# Minibinder substitutions at the interface with NADPH-dependent 7-cyano-7-deazaguanine reductase

Target, NADPH-dependent 7-cyano-7-deazaguanine reductase: MLDAEKLRELRSILKTIPNEFEGREYTVELFTEELTSRCPFRGLPDFYRLRLIYVPDRDLVELKSLKFYLQGFRDVGITHESLLNVIFEDLLDLLKPRYLRAELYVNVRGGIRTTVRREHGEPCGTACGVREGTIPEGR

Starting binder: QTEEEREAALLREFWEEFDRLKELLEAGRDEEAQRALRELEEKILRDASPEAREQYREFFRRQRRRLEERARQ

Predicted complex (target, then binder):
Amino acid sequence: MLDAEKLRELRSILKTIPNEFEGREYTVELFTEELTSRCPFRGLPDFYRLRLIYVPDRDLVELKSLKFYLQGFRDVGITHESLLNVIFEDLLDLLKPRYLRAELYVNVRGGIRTTVRREHGEPCGTACGVREGTIPEGR
Amino acid sequence: QTEEEREAALLREFWEEFDRLKELLEAGRDEEAQRALRELEEKILRDASPEAREQYREFFRRQRRRLEERARQ
Repeated sequence: MLDAEKLRELRSILKTIPNEFEGREYTVELFTEELTSRCPFRGLPDFYRLRLIYVPDRDLVELKSLKFYLQGFRDVGITHESLLNVIFEDLLDLLKPRYLRAELYVNVRGGIRTTVRREHGEPCGTACGVREGTIPEGR
Repeated sequence: QTEEEREAALLREFWEEFDRLKELLEAGRDEEAQRALRELEEKILRDASPEAREQYREFFRRQRRRLEERARQ
């Protein structure tokens, strides 16, 4: 079901840059509307919005590598739940952040809208704050 | 060929064209990008299965909104 070799190839795309403010508490929030994968059963496209929030420790994700990493899922047959968990675990391993939250928003026809969420660590004080993200409104 | 193979090919074409469109925007060629978006939408919605069409339609709606916001700036 999951193509482990393909997923390892995708993981290897991710790179980091140093957090020059290690020791300070702050959040990084990233959002994209350009994530897709394929339905593992029928191969139809699935379109997603992805929100990522983390409190960095030593490392920040390098954004060009993140772009290519996410684009790599365009050909992957994968369930919504597995997709979020693969991305979450890859970023958790890569960044070893103090806090990580991922929210995957799926607009599936047929009257069901799926949201998959995962969170690790404790949000930092009021500056890190938000346990419940909202989908950024369409802009 | 099967419906699944046609959908896979259409999705690859969609992303190739959309990535090219984004290069136009990065180069400041906004009118060409707007035309490219309209042409891409027409082709994709014509060729996509009914089941996939609504997801594509939602993506295009969001992209048109982004281009409108860009034009006001």

Binding was never measured; all structures and outcomes below came from a prediction model.

## Contacts along binder helices 1 and 3

In design 1, p.Glu7Asn with p.Glu58Asp was likely a wash, according to the prediction. In helix 1, binder Glu7 had rested against target Leu44, whereas Asn7 hydrogen-bonded to the backbone of target Arg42. In helix 3, binder Asp58 made a hydrogen bond to target Asn107, which Glu58 had simply leaned on. Trading these contacts for hydrogen bonds brought no net benefit, so the starting binder remained the baseline.

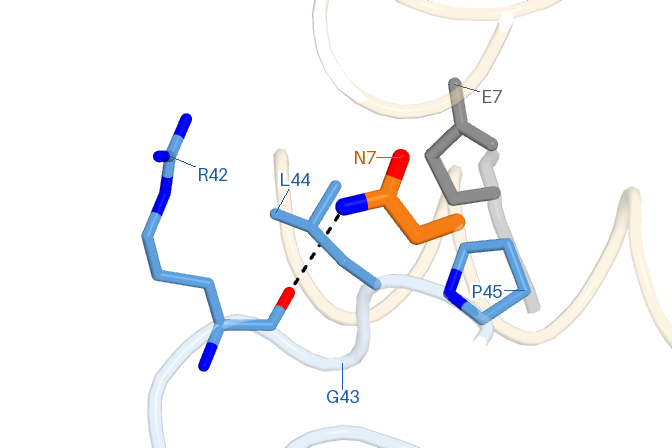
Binder p.Glu7Asn beside target Arg42, Gly43, Leu44 and Pro45, with the old side chain gray, the new one orange and target residues blue. Dashes in these pictures mark polar contacts in a single prediction; some don't hold up in repeat predictions, and the text doesn't count them.

Design 2 applied p.Phe18Tyr and p.Lys22Arg to helix 1 and yielded a binder predicted to be equivalent to the baseline. Binder Tyr18 lay against target Glu34 as Phe18 had, and Arg22 preserved the salt bridge from Lys22 to that glutamate. A backbone hydrogen bond also appeared between binder Glu4 and target Arg38. Both substitutions conserved the original chemistry, and neither was kept.

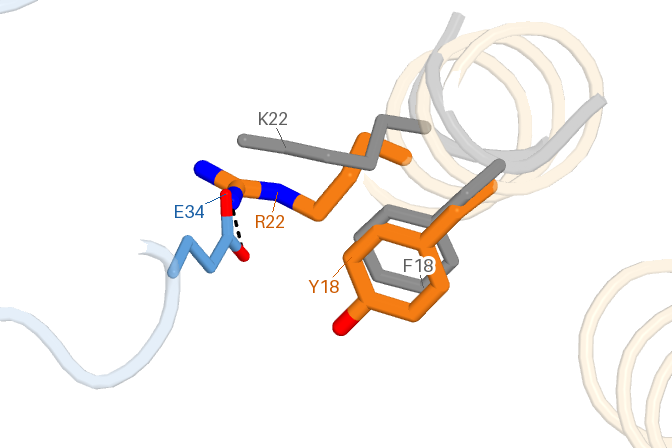
Binder p.Lys22Arg and p.Phe18Tyr beside target Glu34.

The computed binding call for design 3, p.Ala52Ile, was a large loss. Binder Ala52 in helix 3 had sat against target Pro45. With isoleucine there, the complex could not be modelled reliably, leaving no new contacts to interpret. A bulky, branched side chain may not have fitted where a methyl group did. Ala52 stayed.

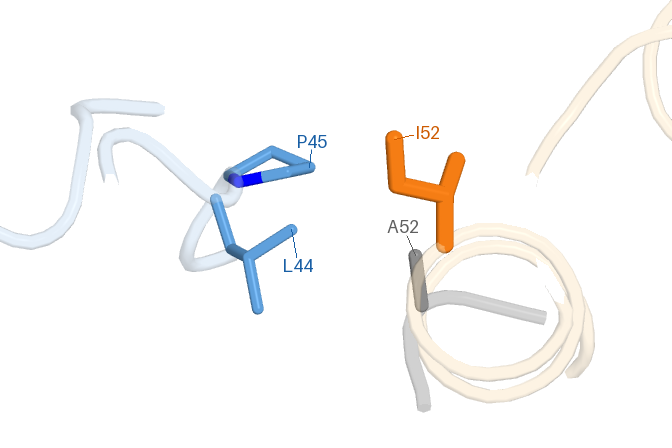
Binder p.Ala52Ile beside target Leu44 and Pro45.

Design 4, p.Glu4Lys with p.Lys22Gln, was likely neutral in the model. Near the start of helix 1, binder Lys4 kept Glu4's contact with target Arg42 and also reached target Gly43. Binder Gln22 replaced the salt bridge to target Glu34 with a hydrogen bond. The pair was not adopted, but it suggested some tolerance for charge changes at these positions.

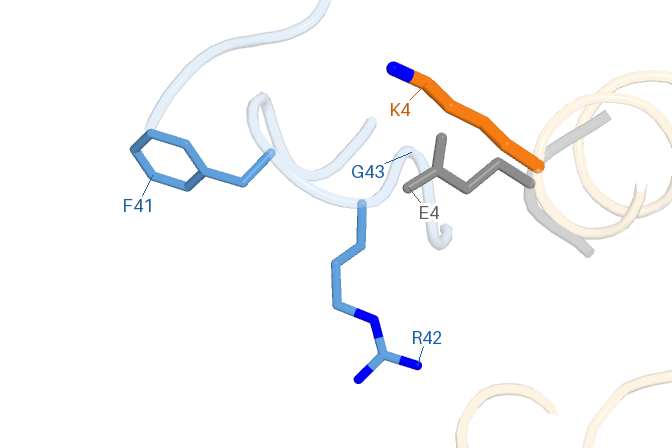
Binder p.Glu4Lys beside target Phe41, Arg42 and Gly43.

## The target surface around Asp46 and Arg38

Design 5 applied p.Gln55Arg and yielded a binder predicted to be tighter. Binder Gln55 in helix 3 had lain against target Phe47. Arg55 retained that contact, extended to target Leu44 and Arg109, hydrogen-bonded to the backbone of target Pro45 and formed a salt bridge with target Asp46. Its long stem and charged tip appeared to suit this mixed nonpolar and acidic patch, despite the nearby positive charge of Arg109.

Elsewhere, binder Glu3 paired with target Arg42 and binder Leu11 met target Arg38, while binder Arg66 lost its salt bridge to target Glu33. This design became the baseline.

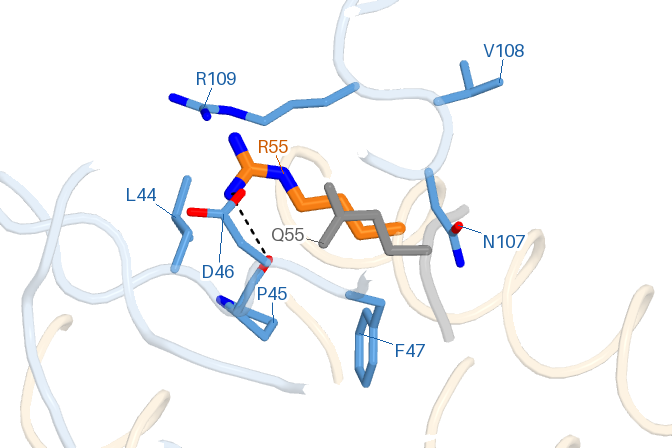
Binder p.Gln55Arg among target Leu44, Pro45, Asp46, Phe47 and Arg109.

For design 6, p.Ala8Leu with p.Arg55Glu, the computed binding call was a large loss. In helix 1, binder Leu8 settled against target Arg38, which Ala8 had only grazed. Binder Glu55 formed a salt bridge with target Arg109, but lost the Pro45 hydrogen bond and put a negative charge beside target Asp46. Repulsion was a plausible cause, although the leucine could have contributed. Both were discarded.

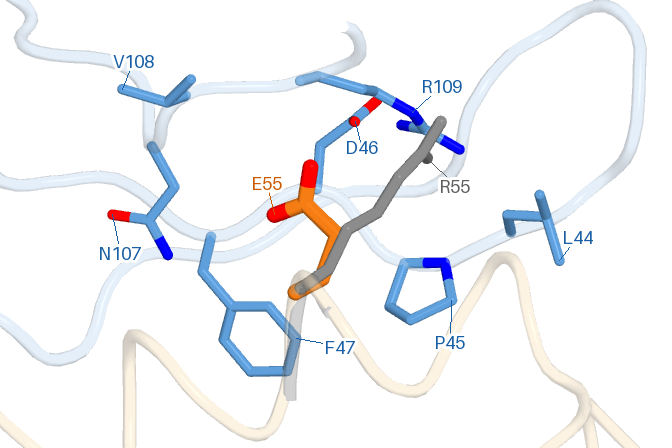
Binder p.Arg55Glu among target Pro45, Asp46, Phe47 and Arg109.

Design 7, p.Ala8Val with p.Trp15Asp, was likely a major setback, judging by the prediction. Binder Val8 found no lasting contact. In helix 1, binder Trp15 had covered target Glu34, Thr36 and Arg74; Asp15 retained only Arg74 of these, pairing with target Arg38 but sitting near the like charge of target Asp75. The binder's Glu3 and Lys22 salt bridges also disappeared. Losing the broad aromatic surface may have outweighed the new ion pair, though the substitutions were not separated. The baseline stood.

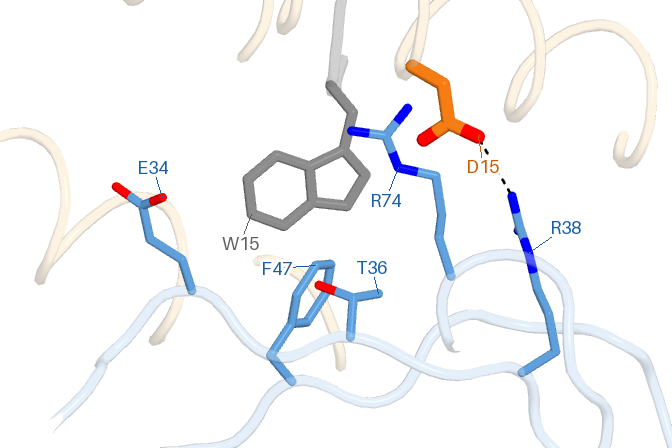
Binder p.Trp15Asp among target Glu34, Thr36, Arg38 and Arg74.

Design 8 applied p.Leu11Phe and p.Arg55Gln and yielded a binder predicted to be looser. Binder Phe11 in helix 1 kept the leucine's contacts with target Thr36, Arg38, Pro45 and Phe47, and added target Arg74. Binder Gln55 hydrogen-bonded to the backbones of target Asn107 and Val108, but gave up the bonds to Pro45 and Asp46. Since this reversed the gain of design 5, the reversion could have explained the decline without any harm from Phe11. Neither was retained.

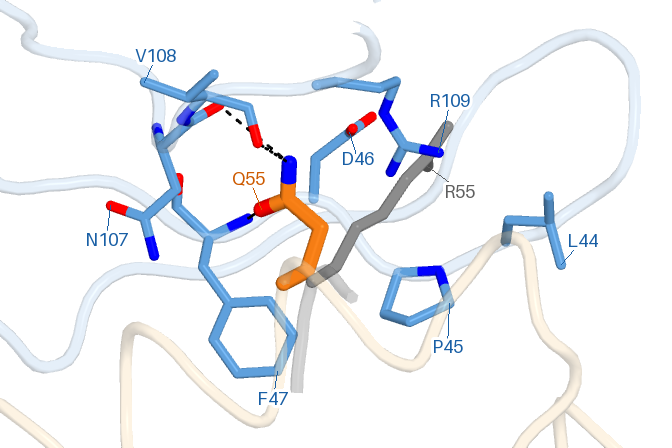
Binder p.Arg55Gln among target Pro45, Asp46, Phe47, Asn107 and Val108.

## Binder helix 3 and the target's Glu33, Pro45 and Arg74

The computed binding call for design 9, p.Gln63Asp, was a loss. Binder Gln63 in helix 3 had only brushed target Glu33, and Asp63 had no consistent partner, while binder Arg66 regained its salt bridge to Glu33. These contacts did little to explain the result. Added negative charge near Glu33, or aspartate's low helix propensity, might have been responsible. Gln63 stayed.

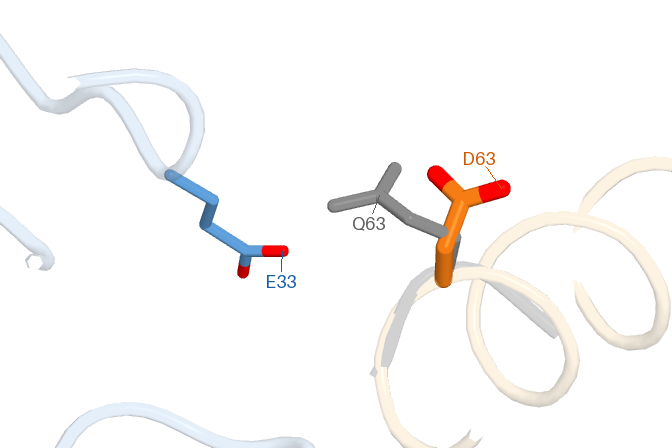
Binder p.Gln63Asp near target Glu33.

Design 10, p.Ala8Gln with p.Arg55Asp, was likely a major setback in the model and was dropped. Binder Gln8, like the alanine, scarcely reached target Arg38. Binder Asp55 paired with target Arg109 and hydrogen-bonded to target Asn107, but abandoned target Leu44, Pro45 and Asp46. Binder Leu11 also lost touch with target Thr36 and Arg38. As in design 6, pairing with Arg109 seemed a poor exchange for Asp46, although position 8 had again changed too.

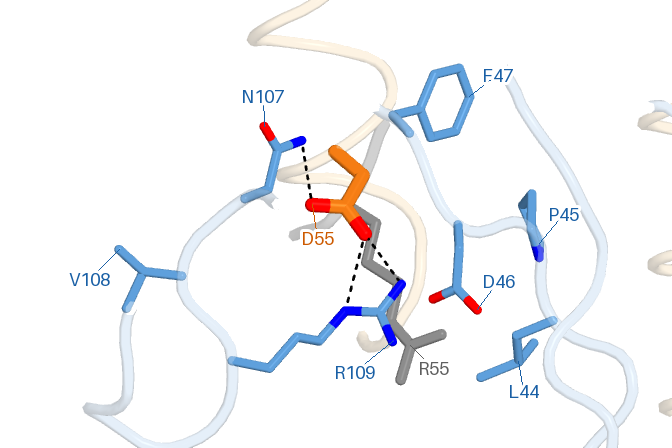
Binder p.Arg55Asp among target Asp46, Phe47, Asn107 and Arg109.

Design 11 applied p.Ala52Gly and yielded a binder predicted to match the baseline. Binder Gly52 lost the alanine's contact with target Pro45 and only skimmed target Leu44, while binder Arg65 came against target Arg139. Taken with design 3, this suggested that smallness mattered more at position 52 than the methyl contact did. Alanine was retained.

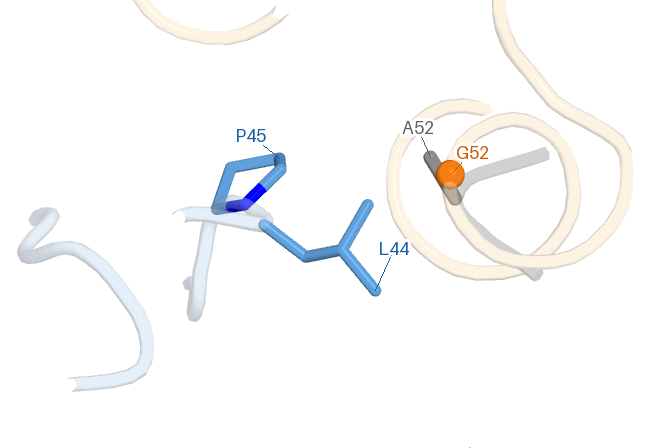
Binder p.Ala52Gly beside target Leu44 and Pro45.

For design 12, p.Asp19Tyr, the computed binding call was a loss. Binder Asp19 in helix 1 had formed a salt bridge with target Arg74, whereas the uncharged Tyr19 made only glancing contact with target Gln71. Binder Leu11 also left target Arg38, and the bridge from binder Arg66 to target Glu33 returned. The missing charge partner for Arg74 was the simplest explanation, and Asp19 stayed.

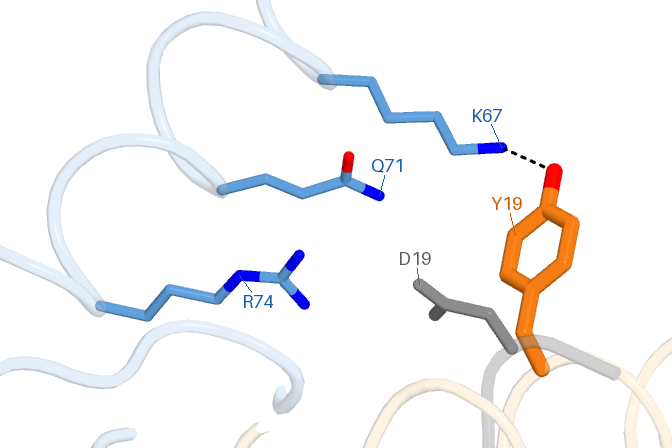
Binder p.Asp19Tyr near target Lys67, Gln71 and Arg74.

Design 13, p.Trp15Phe with p.Arg55Lys, was likely a wash by prediction and left the baseline unchanged. Binder Phe15 still covered target Thr36 and Arg74, though no longer Glu34. Binder Lys55 lost target Leu44 and Arg109 but preserved the Pro45 backbone hydrogen bond, the Asp46 salt bridge and the Phe47 contact. An aromatic ring and a long cationic side chain thus seemed to be the features that mattered at these positions.

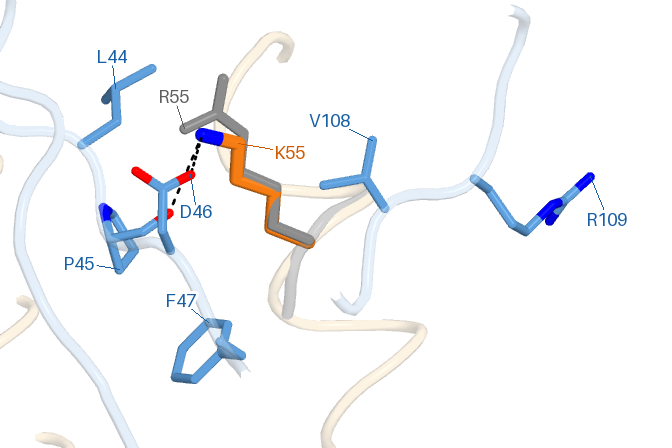
Binder p.Arg55Lys among target Pro45, Asp46, Phe47 and Arg109.

## The target's Arg42, Glu34, Asn107 and Phe47 regions

Design 14 applied p.Glu7Asn and p.Lys22Arg and yielded a binder predicted to be tighter. Binder Asn7 kept Glu7's contact with target Leu44, added target Gly43 and hydrogen-bonded to the backbone of target Arg42, a natural role for a short amide. Binder Arg22 maintained the salt bridge to target Glu34 despite lying near target Arg74, and binder Arg55 settled against target Pro45.

Each substitution had appeared in a neutral pair on the starting binder, so neither could be credited alone. Both joined Arg55 in the new baseline.

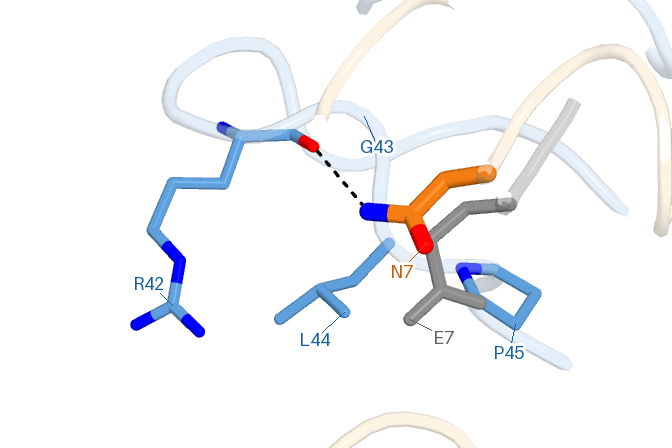
Binder p.Glu7Asn beside target Arg42, Gly43, Leu44 and Pro45.

The computed binding call for design 15, p.Glu58Asp, was a loss. Binder Asp58 rested against target Asn107 just as Glu58 had, so the contacts offered no explanation. Aspartate is less favorable in a helix, and such a cost could have masked a benefit from Asn7 in design 1, but that remained conjecture. Glu58 was kept.

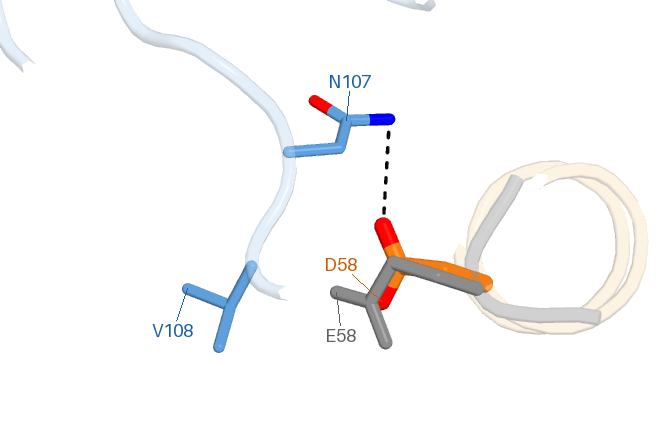
Binder p.Glu58Asp beside target Asn107 and Val108.

Design 16, p.Glu54Val with p.Arg62Tyr, was likely a major setback according to the model. In helix 3, binder Glu54 had lain along target Arg109 and hydrogen-bonded to the backbone of target Gly110; Val54 could form no such side-chain bond and hardly reached Arg109. Binder Tyr62 exchanged the arginine's like-charge contact with target Arg49 for a hydrogen bond to target Glu33. Any relief from repulsion was apparently insufficient, though the blame could not be divided. Both were discarded.

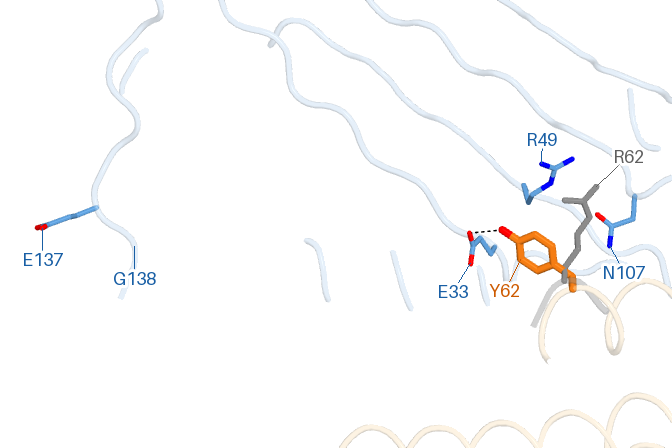
Binder p.Arg62Tyr among target Glu33, Arg49 and Asn107.

Design 17 applied p.Leu11Phe and p.Ala52Leu and yielded a binder predicted to be much looser. Binder Phe11 added target Phe47 to the leucine's contacts, and binder Leu52 pressed against target Leu44 and Pro45, which Ala52 only grazed in this baseline. Meanwhile, binder Asn7 lost its hydrogen bond to target Arg42, and binder Arg55 left Leu44. The extra bulk may have displaced these neighbors, echoing design 3, although Phe11 could have shared responsibility. The baseline held.

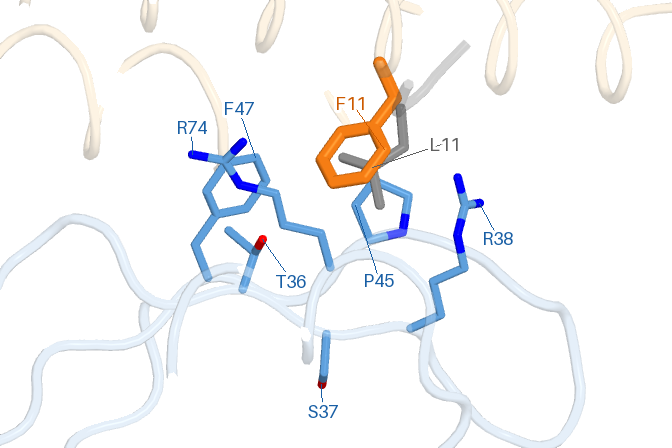
Binder p.Leu11Phe among target Thr36, Arg38, Pro45 and Phe47.

For design 18, p.Arg22Asn with p.Tyr56Trp, the computed binding call was a large loss. Binder Asn22 fell short of a salt bridge or hydrogen bond with target Glu34. Binder Trp56 in helix 3 lay against target Pro45 and Phe47 as the tyrosine had, but binder Asn7, Leu11 and Phe14 lost contact with target Gly43, Thr36 and Phe47, respectively. The larger ring may have shifted helix 1, or the shorter Asn22 may have loosened it. Neither was kept.

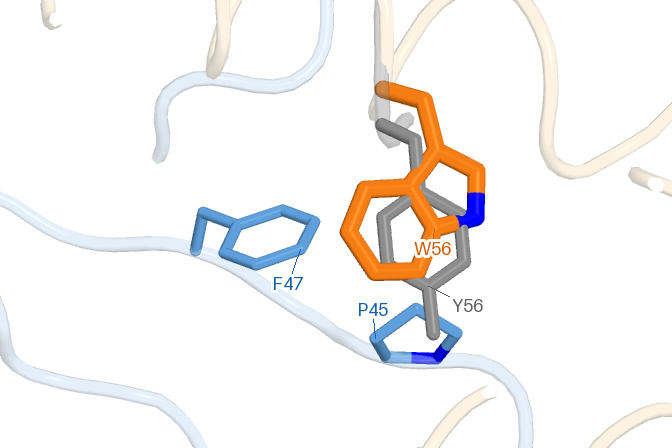
Binder p.Tyr56Trp beside target Pro45 and Phe47.

## The interface as a whole

The best binder was design 14, carrying p.Glu7Asn, p.Lys22Arg and p.Gln55Arg. It was predicted to bind far better than the starting binder, with a confidently modelled interface.

Final binder: QTEEERNAALLREFWEEFDRLRELLEAGRDEEAQRALRELEEKILRDASPEARERYREFFRRQRRRLEERARQ

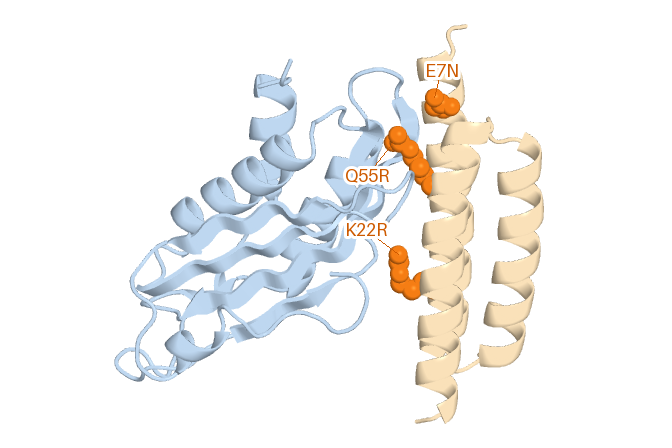
The whole final complex, with the target pale blue, the binder pale orange and side chains that differ from the start as orange spheres.

The predictions favored a long, positive side chain at binder position 55, arginine or possibly lysine, able to lie on target Phe47 while bonding to Asp46 and the Pro45 backbone. Around it, binder Leu11, Phe14, Tyr56 and Phe59 covered the nonpolar Pro45 and Phe47 patch, and position 52 did best as alanine or glycine. Along helix 1, the predictions favored an aromatic residue at 15, an aspartate at 19 facing target Arg74, and the combination of Asn7 at the target's Arg42 backbone with Arg22 at its Glu34.

They argued against a bulky residue at binder position 52, tyrosine at 19 and aspartate at 58 or 63. On evidence from paired substitutions only, they also discouraged acidic residues at 15 or 55, larger side chains at 8, 11 or 56, asparagine at 22, and replacing Glu54 and Arg62 together.